# Recognition of a YdeI/OmpD-associated protein by a minibinder

The target is a bacteriocin-protection protein of the YdeI/OmpD-associated family.

Target sequence: MWFAAGVTQDLEIVAFESAEAFEAWLGENHAVSPGIWLKLRKKGPGIVALDYVQALEVALCFGWIDGQKGKFDDQWWLQRFTPRTPRSKWSKVNRDRAAALIEQGRMRPPGQAEVDRAKADGRWEAAYDGVKTATVPDDLAAALSANPGAAKFFETLDRQNRYAILYRIQDAKKAETRARRIEKYVAMLAKGEKLHP

Starting binder sequence: MENFKFDRSALKDPENRKKIEKVLALIREIEESGEDDDDADETINDLKVDIAFRLLGPGADDDSIEKLMHFMFNSDFEELKAFLKQAL

The predicted pose of the binder on its target:
């Protein structure tokens, strides 16, 4: 049985007329609100409304991040937005968006604080690639070169197993954790084993 | 909007259920203490990734993987707890 993720009813559903209205709301509420389900207008001819990219950029300026999408009706859809936490990850796409917002002078103090925290604890440097863009980093490549059996088996992996290894190495915030993961996965590959048989 | 799908039979494995229960327990500890805990955060992240890939199964396409990983990485604790409890 498959189940679909649905909209939880734990957060307020809110609509804004514009990016400026959302920005004003975040200015007053970013530090006290646990998050919202943002109601966004589905695209159509002649529709002038707050869109996802505008909402995400405003949210990033205040240290908020998008989460799950949800259904609403034929005209609207829902996008969850919540404050970032020390556990929130950075995609390379959002790292680049945040950097651009800073360069443009648009970043606000709470958003800057989240960027600074991510830089301090290694999450900024460890920003993740998507499945299609993930590549073998130099340290993993060196370890595989040193173990031809592991390298051979690595090249047989499907995309899921390949990405699982690459992501977990990239996700390590500490250099010692990263090195342990590389060693562990190379040893696993040398045995002809994979994370998800 | 598409909902991601995964095979619930993977969750009947006692080892996977233990991992889910451990994530829920660690979340509870963090919520009760009110303090950040880097070791607990790292363990939660490791278990989240492992649970996600086990749920997807060996034939998952790129879009399904990216949707589930985006959810796991950007969900707050309430959303994550709701998801994991449905899997139990």
């Amino acid at each position: 049985m498959w189940f679909a993720a649905g909209v939880t009813q734990d957060l307020e559903i809110v609509a804004f007329e514009s990016a400026e209205a959302f920005e004003a709301w975040l200015g007053e509420n970013h530090a006290v609100s646990p998050g919202i389900w943002l109601k966004l207008r589905k695209k159509g001819p002649g529709i002038v409304a707050l869109d996802y990219v505008q909402a995400l950029e405003v949210a990033l300026c205040f240290g908020w991040i998008d989460g799950q999408k949800g259904k609403f009706d034929d005209q609207w859809w829902l996008q969850r937005f919540t404050p970032r936490t020390p556990r929130s990850k950075w995609s390379k796409v959002n790292r680049d968006r945040a950097a651009a917002l800073i360069e443009q002078g648009r970043m606000r103090p709470p958003g800057q604080a989240e960027v600074d925290r991510a830089k301090a604890d290694g999450r900024w440097e460890a920003a993740y690639d998507g499945v299609k863009t993930a590549t073998v980093p130099d340290d993993l490549a060196a370890a595989l070169s040193a173990n031809p059996g592991a390298a051979k088996f690595f090249e047989t992996l499907d995309r899921q197993n390949r990405y699982a290894i690459l992501y977990r190495i990239q996700d390590a915030k500490k250099a010692e954790t990263r090195a342990r993961r590389i060693e562990k996965y190379v040893a696993m590959l040398a045995k002809g084993e994979k994370l998800h048989p | 909007m598409e909902n991601f799908k995964f095979d619930r039979s993977a969750l009947k494995d006692p080892e996977n259920r233990k991992k889910i229960e451990k994530v829920l327990a660690l979340i509870r500890e963090i919520e009760e203490s009110g303090e950040d805990d880097d070791d607990a955060d790292e363990t939660i992240n490791d278990l989240k990734v492992d649970i996600a890939f086990r749920l997807l199964g060996p034939g998952a396409d790129d879009d399904s993987i990216e949707k589930l990983m985006h959810f796991m990485f950007n969900s707050d604790f309430e959303e994550l707890k709701a998801f994991l409890k449905q899997a139990l």

Every structure and binding outcome described here comes from prediction, and none from measurement.

## Binder helices 3, 4 and 5

Change: F to Y at binder position 71. Predicted effect on the binder's hold on the target: neither tighter nor looser. In helix 4, F71 rests against target Q68. Tyrosine keeps that contact and adds a hydrogen bond, which may do little more than replace one with water. The starting design remains the running best.

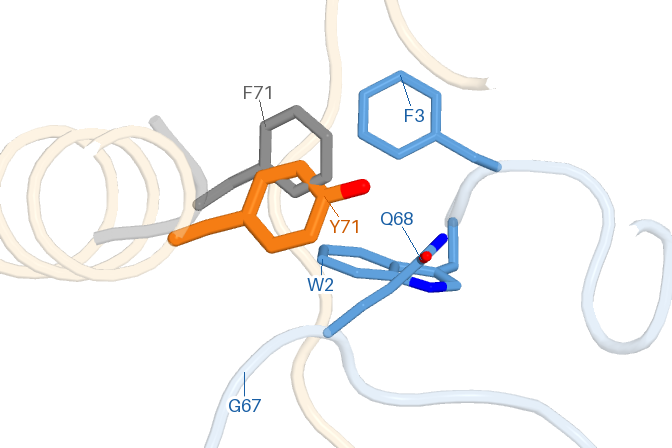
F to Y at position 71, with the old side chain gray, the new one orange, and target W2, F3, G67 and Q68 blue. In every panel, a dashed line is a polar contact in that particular model; the discussion ignores those that don't recur across predictions.

The next mutant combines D to Q at position 41, E to T at position 42 and V to L at position 49, and our model suggests that it leaves recognition about the same. In helix 3, Q41 still meets target R87, but T42 gives up the salt bridge to target R181. L49 keeps target Y167 and trades R168 for Y163 and A164. Binder D46 and D50 also lose salt bridges while D36 and D38 gain others, so the effects may cancel. None of these mutations is kept.

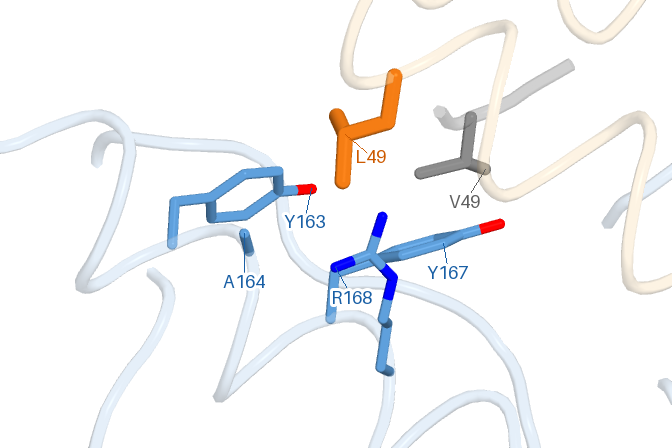
V to L at position 49, beside target Y163, A164, Y167 and R168.

With F to I at position 77, engagement of the target is predicted to persist unchanged. The helix 5 phenylalanine lies against target R87, whereas isoleucine finds no lasting partner. This ring-to-arginine contact appears dispensable here, and the starting design stays in place.

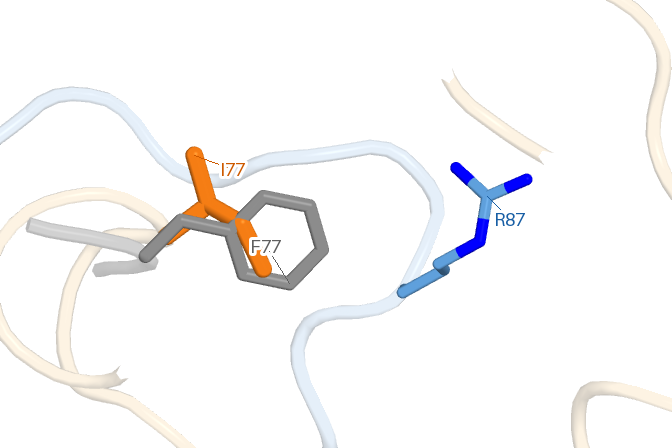
F to I at position 77, shown with target R87.

For the binder in complex with the target, F to S at position 73 is predicted to be a strongly affinity-enhancing change. In helix 4, F73 sits among target K89, Y128 and Y167. Serine still touches K89 and Y128, now hydrogen-bonds to Y167, and joins K89 in a backbone-to-backbone hydrogen bond. Binder F53 also reaches target Y167, although binder E42 loses its salt bridge to target R181. In this background, the smaller residue may let the backbone settle into a better position. The mutant becomes the running best.

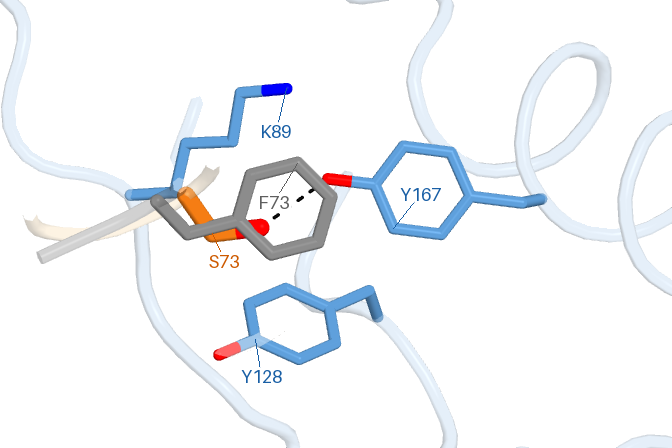
F to S at position 73, among target K89, Y128 and Y167.

Change: R to E at position 8, D to A at position 46 and S to F at position 73. Predicted effect on the binder's hold: tighter. Position 8, in helix 1, has no stable target contact before or after. Position 46, in helix 3, exchanges a salt bridge with target R181 for contact with target R168. The binder shifts on the target, its E42 regains R181 and its D38 pairs with target K173, while its N45 loses hydrogen bonds to target K89 and D171.

The restored F73 meets target K89, Y128 and Y167 as it did originally, yet retains the backbone bond to K89. A good fit here therefore seems to depend on the surroundings more than on having a small side chain. The mutations at 8 and 46 jointly account for the gain over the starting design, but their shares cannot be separated. This mutant is the new running best.

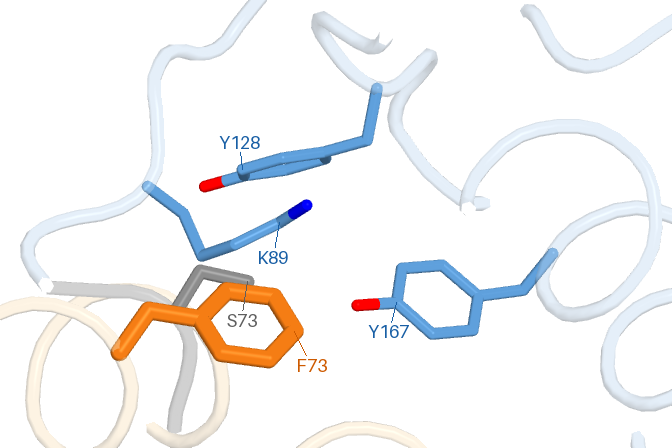
S to F at position 73, among target K89, Y128 and Y167.

Our model suggests that D to E at position 62 greatly hinders recognition. In helix 4, D62 lies against target V131 and K132 and forms a salt bridge with R159. Glutamate touches the same residues but loses the bridge, and the hydrogen bond from binder D50 to target H196 also disappears. The charge is unchanged, so the likely fault is the extra methylene, which may misplace the carboxylate. D62 is retained.

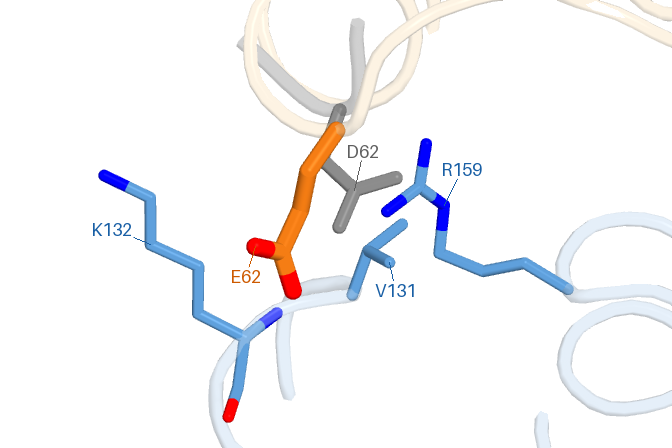
D to E at position 62, with target V131, K132 and R159.

## The target's C-terminal tail

With E to Y at position 15, engagement of the target is predicted to intensify. E15, in binder helix 2, has no consistent partner on the target. Tyrosine hydrogen-bonds to target H196 and the backbone of L195, and leans against P197. A rigid ring tipped with a hydroxyl plausibly suits this tail, offering a flat face to proline and a polar end to its neighbors. The binder's N-terminus also gains contacts with target W2, W37 and G70. Y15 is carried forward in the running best.

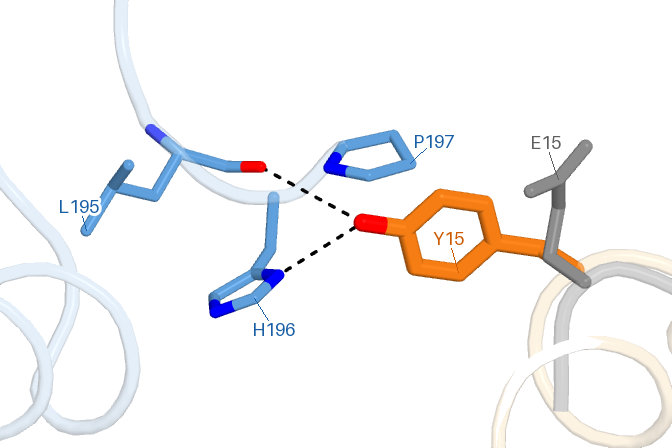
E to Y at position 15, with target L195, H196 and P197.

## Around the target's N-terminal strand

N to M at position 3 is expected to be affinity-neutral in the complex. Either side chain in this binder loop lies along target W2, F3 and A4. The more hydrophobic methionine finds no new partner and is not kept.

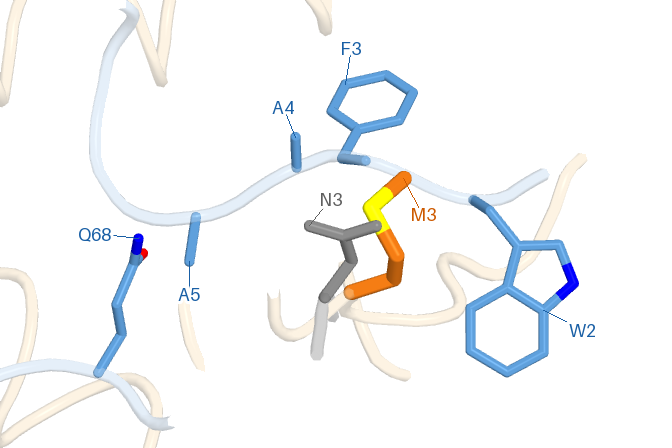
N to M at position 3, near target W2, F3, A4, A5 and Q68.

Change: A to L at position 87. Predicted effect on the binder's hold: neither tighter nor looser. In helix 5, alanine only grazes target F3, while leucine makes fuller contact. Backbone hydrogen bonds to the target's N-terminal segment rearrange, and binder N3 parts from target W2 and F3. Gains and losses may balance, and A87 stays.

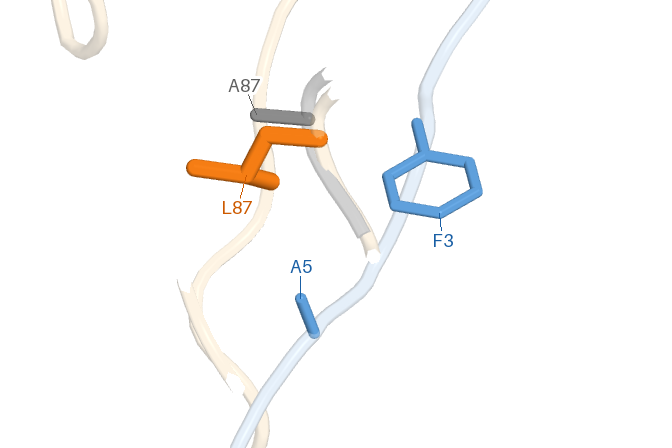
A to L at position 87, beside target F3 and A5.

Our model suggests that K to D at position 5 does not affect recognition. In the binder's strand, K5 lies against target W2, whereas the shorter aspartate only brushes target M1 and W2. Binder F73 also loses its backbone bond to target K89, so that bond appears not to be essential in this background. The running best keeps K5.

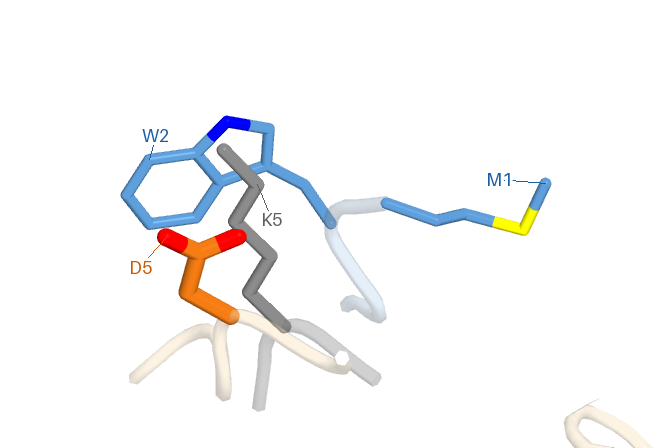
K to D at position 5, beside target M1 and W2.

Predicted engagement holds steady with L to Y at position 11. Both helix 1 residues contact target M1 and F3, which suggests room for a ring but no particular reward for one. L11 is retained.

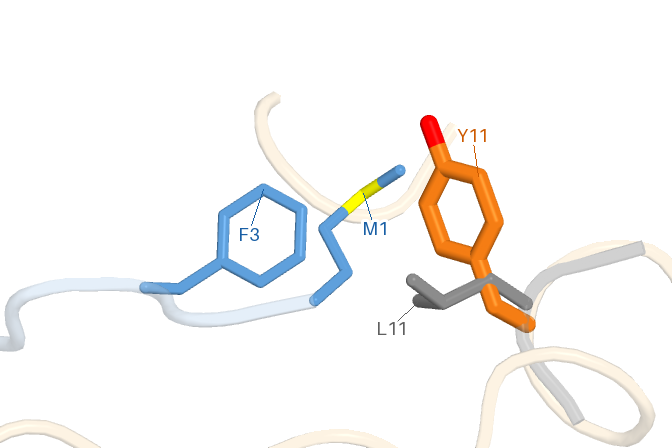
L to Y at position 11, beside target M1 and F3.

## The binder's loops and strand

For the bound complex, D to N at position 76 is computed to be affinity-neutral. In the running best, this loop residue merely skims target T85, and asparagine does the same. Its charge apparently contributes little in this arrangement, and the mutation is set aside.

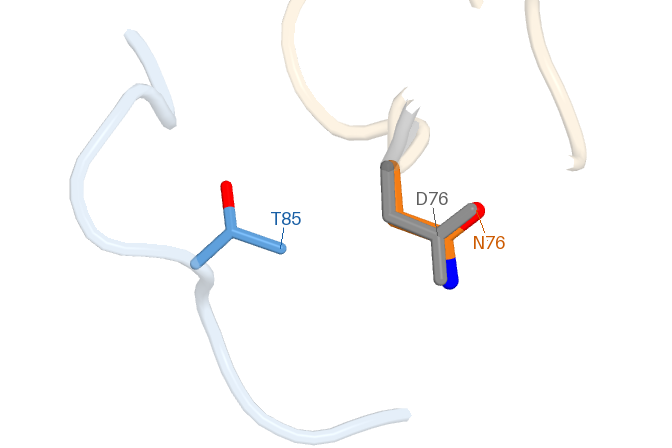
D to N at position 76, near target T85.

Change: N to D at position 3. Predicted effect on the binder's hold: essentially none. Aspartate keeps the loop's contacts with target F3 and A4 but loses W2. Together with the methionine mutant, this points to a position tolerant of quite different chemistry. N3 stays.

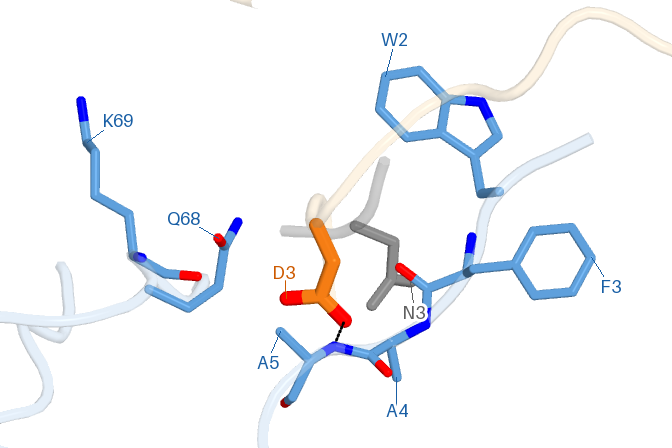
N to D at position 3, near target W2, F3, A4, A5, Q68 and K69.

Our model suggests that M to F at position 1 leaves recognition unaltered. The binder's terminal methionine touches target W37, G70 and L78, while phenylalanine reaches only W37. The lost contacts seem to carry little weight, and the running best is unchanged.

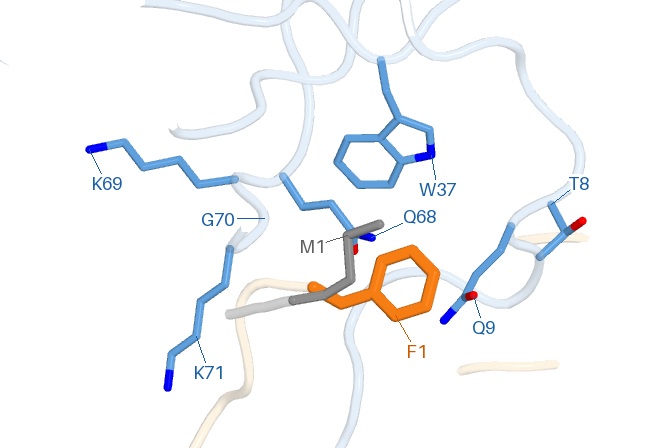
M to F at position 1, with nearby target residues including W37, Q68, K69, G70 and K71.

With F to P at position 4, modelled engagement remains about the same. Binder F4 forms a backbone hydrogen bond with target F3 and touches A5 and Q68. Proline, which has no amide hydrogen to donate, loses these interactions and meets target W2 instead. The contacts do not explain why this costs so little. F4 is retained.

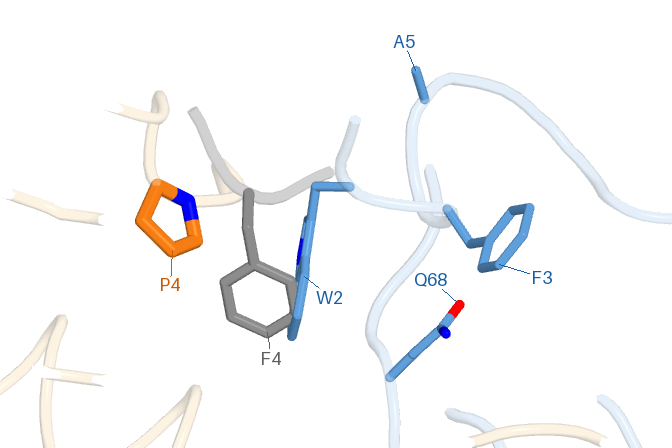
F to P at position 4, with target W2, F3, A5 and Q68.

## The target helix bearing Y163 and Y167

V to M at position 49 is predicted to be a strongly affinity-reducing change. From binder helix 3, V49 fits against target Y163 and Y167. Methionine adds A164, but binder Y15 and R54 both lose their contacts with target P197. Leucine touched the same helix residues without a net penalty, though in an earlier background and alongside other mutations, so bulk alone is a doubtful explanation. Methionine's longer reach may disturb the binder's fit against the target's tail. V49 stays.

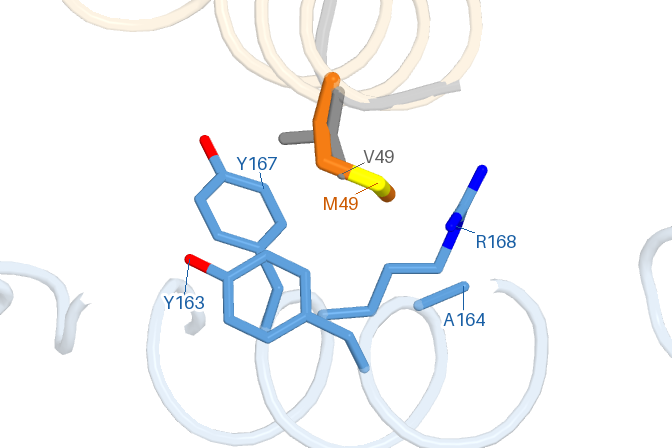
V to M at position 49, beside target Y163, A164, Y167 and R168.

## Binder positions facing target W2 and R159

Change: K to Y at position 5. Predicted effect on the binder's hold: neither tighter nor looser. Tyrosine preserves the strand's contact with target W2 and adds A4. Nearby backbone hydrogen bonds form, while binder N3 loses target W2 and F3. Basic, acidic and aromatic residues thus fare alike at position 5, and lysine remains.

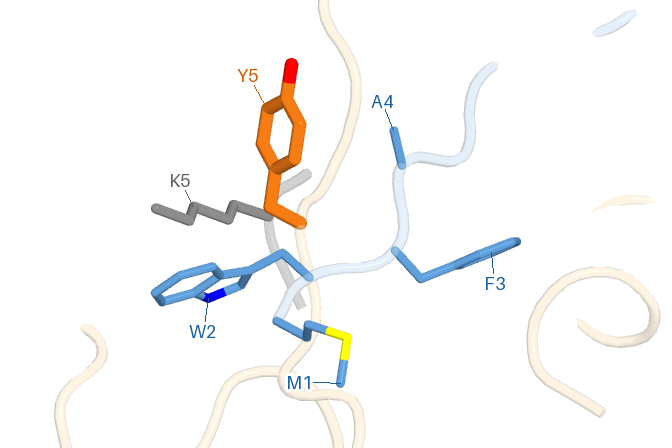
K to Y at position 5, with target M1, W2, F3 and A4.

Our model suggests that D to S at position 61 has no appreciable effect on recognition. Either loop residue makes only glancing contact with target R159. Unlike its neighbor D62, binder D61 forms no salt bridge there, which may be why its charge is expendable. The mutation is not kept.

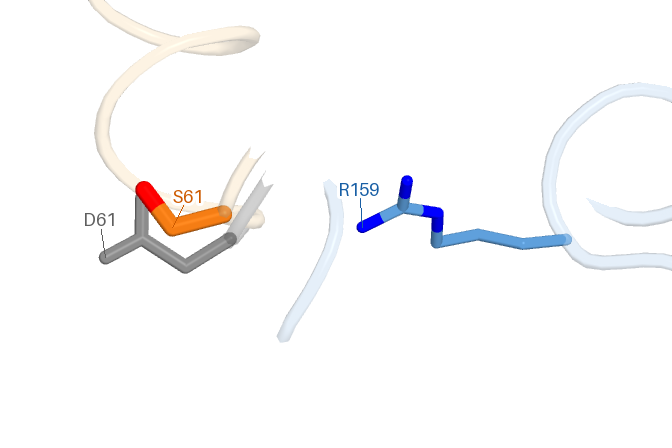
D to S at position 61, near target R159.

## The interface as a whole

The best design overall carries R to E at position 8, E to Y at position 15 and D to A at position 46, with position 73 back at phenylalanine. It is predicted to bind far better than the starting design, and its interface is modelled with confidence.

Final binder sequence: MENFKFDESALKDPYNRKKIEKVLALIREIEESGEDDDDADETINALKVDIAFRLLGPGADDDSIEKLMHFMFNSDFEELKAFLKQAL

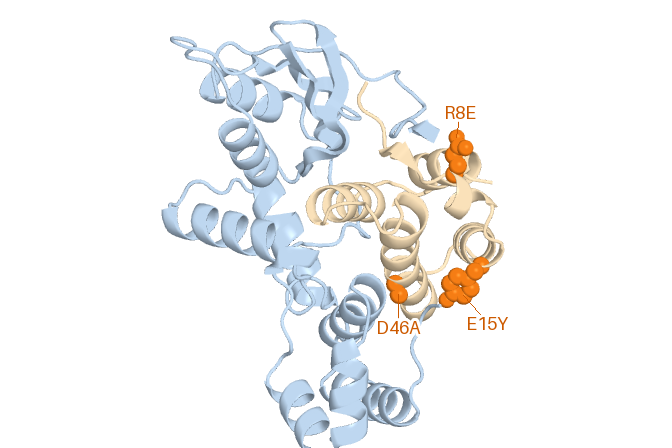
The final complex, with the target pale blue, the binder pale orange, and side chains that differ from the start as orange spheres.

The predictions favor a binder that covers target Y128, V131, Y163 and Y167 with nonpolar side chains, here V49, F53, I65, M69 and F73. Around them, acids meet the target's basic residues: binder D41 pairs with R87, E42 with R181, D50 with R168, D62 with R159, D63 with K132 and E79 with R80. Many of these roles rest on the modelled structure alone.

The clearest predicted preferences on the binder are a short acid at 62, a compact hydrophobic residue at 49, and a tyrosine at 15 that reaches the target's tail. Glutamate at 8 and alanine at 46 are favored as a pair, while position 73 can take serine or phenylalanine depending on its surroundings. The binder's N-terminal segment pairs with the target's first strand but tolerates varied side chains, and added contacts there bring no clear gain. The changes to avoid, according to the predictions, are glutamate at 62 and methionine at 49, both of which preserve the chemical class of a side chain while extending its reach.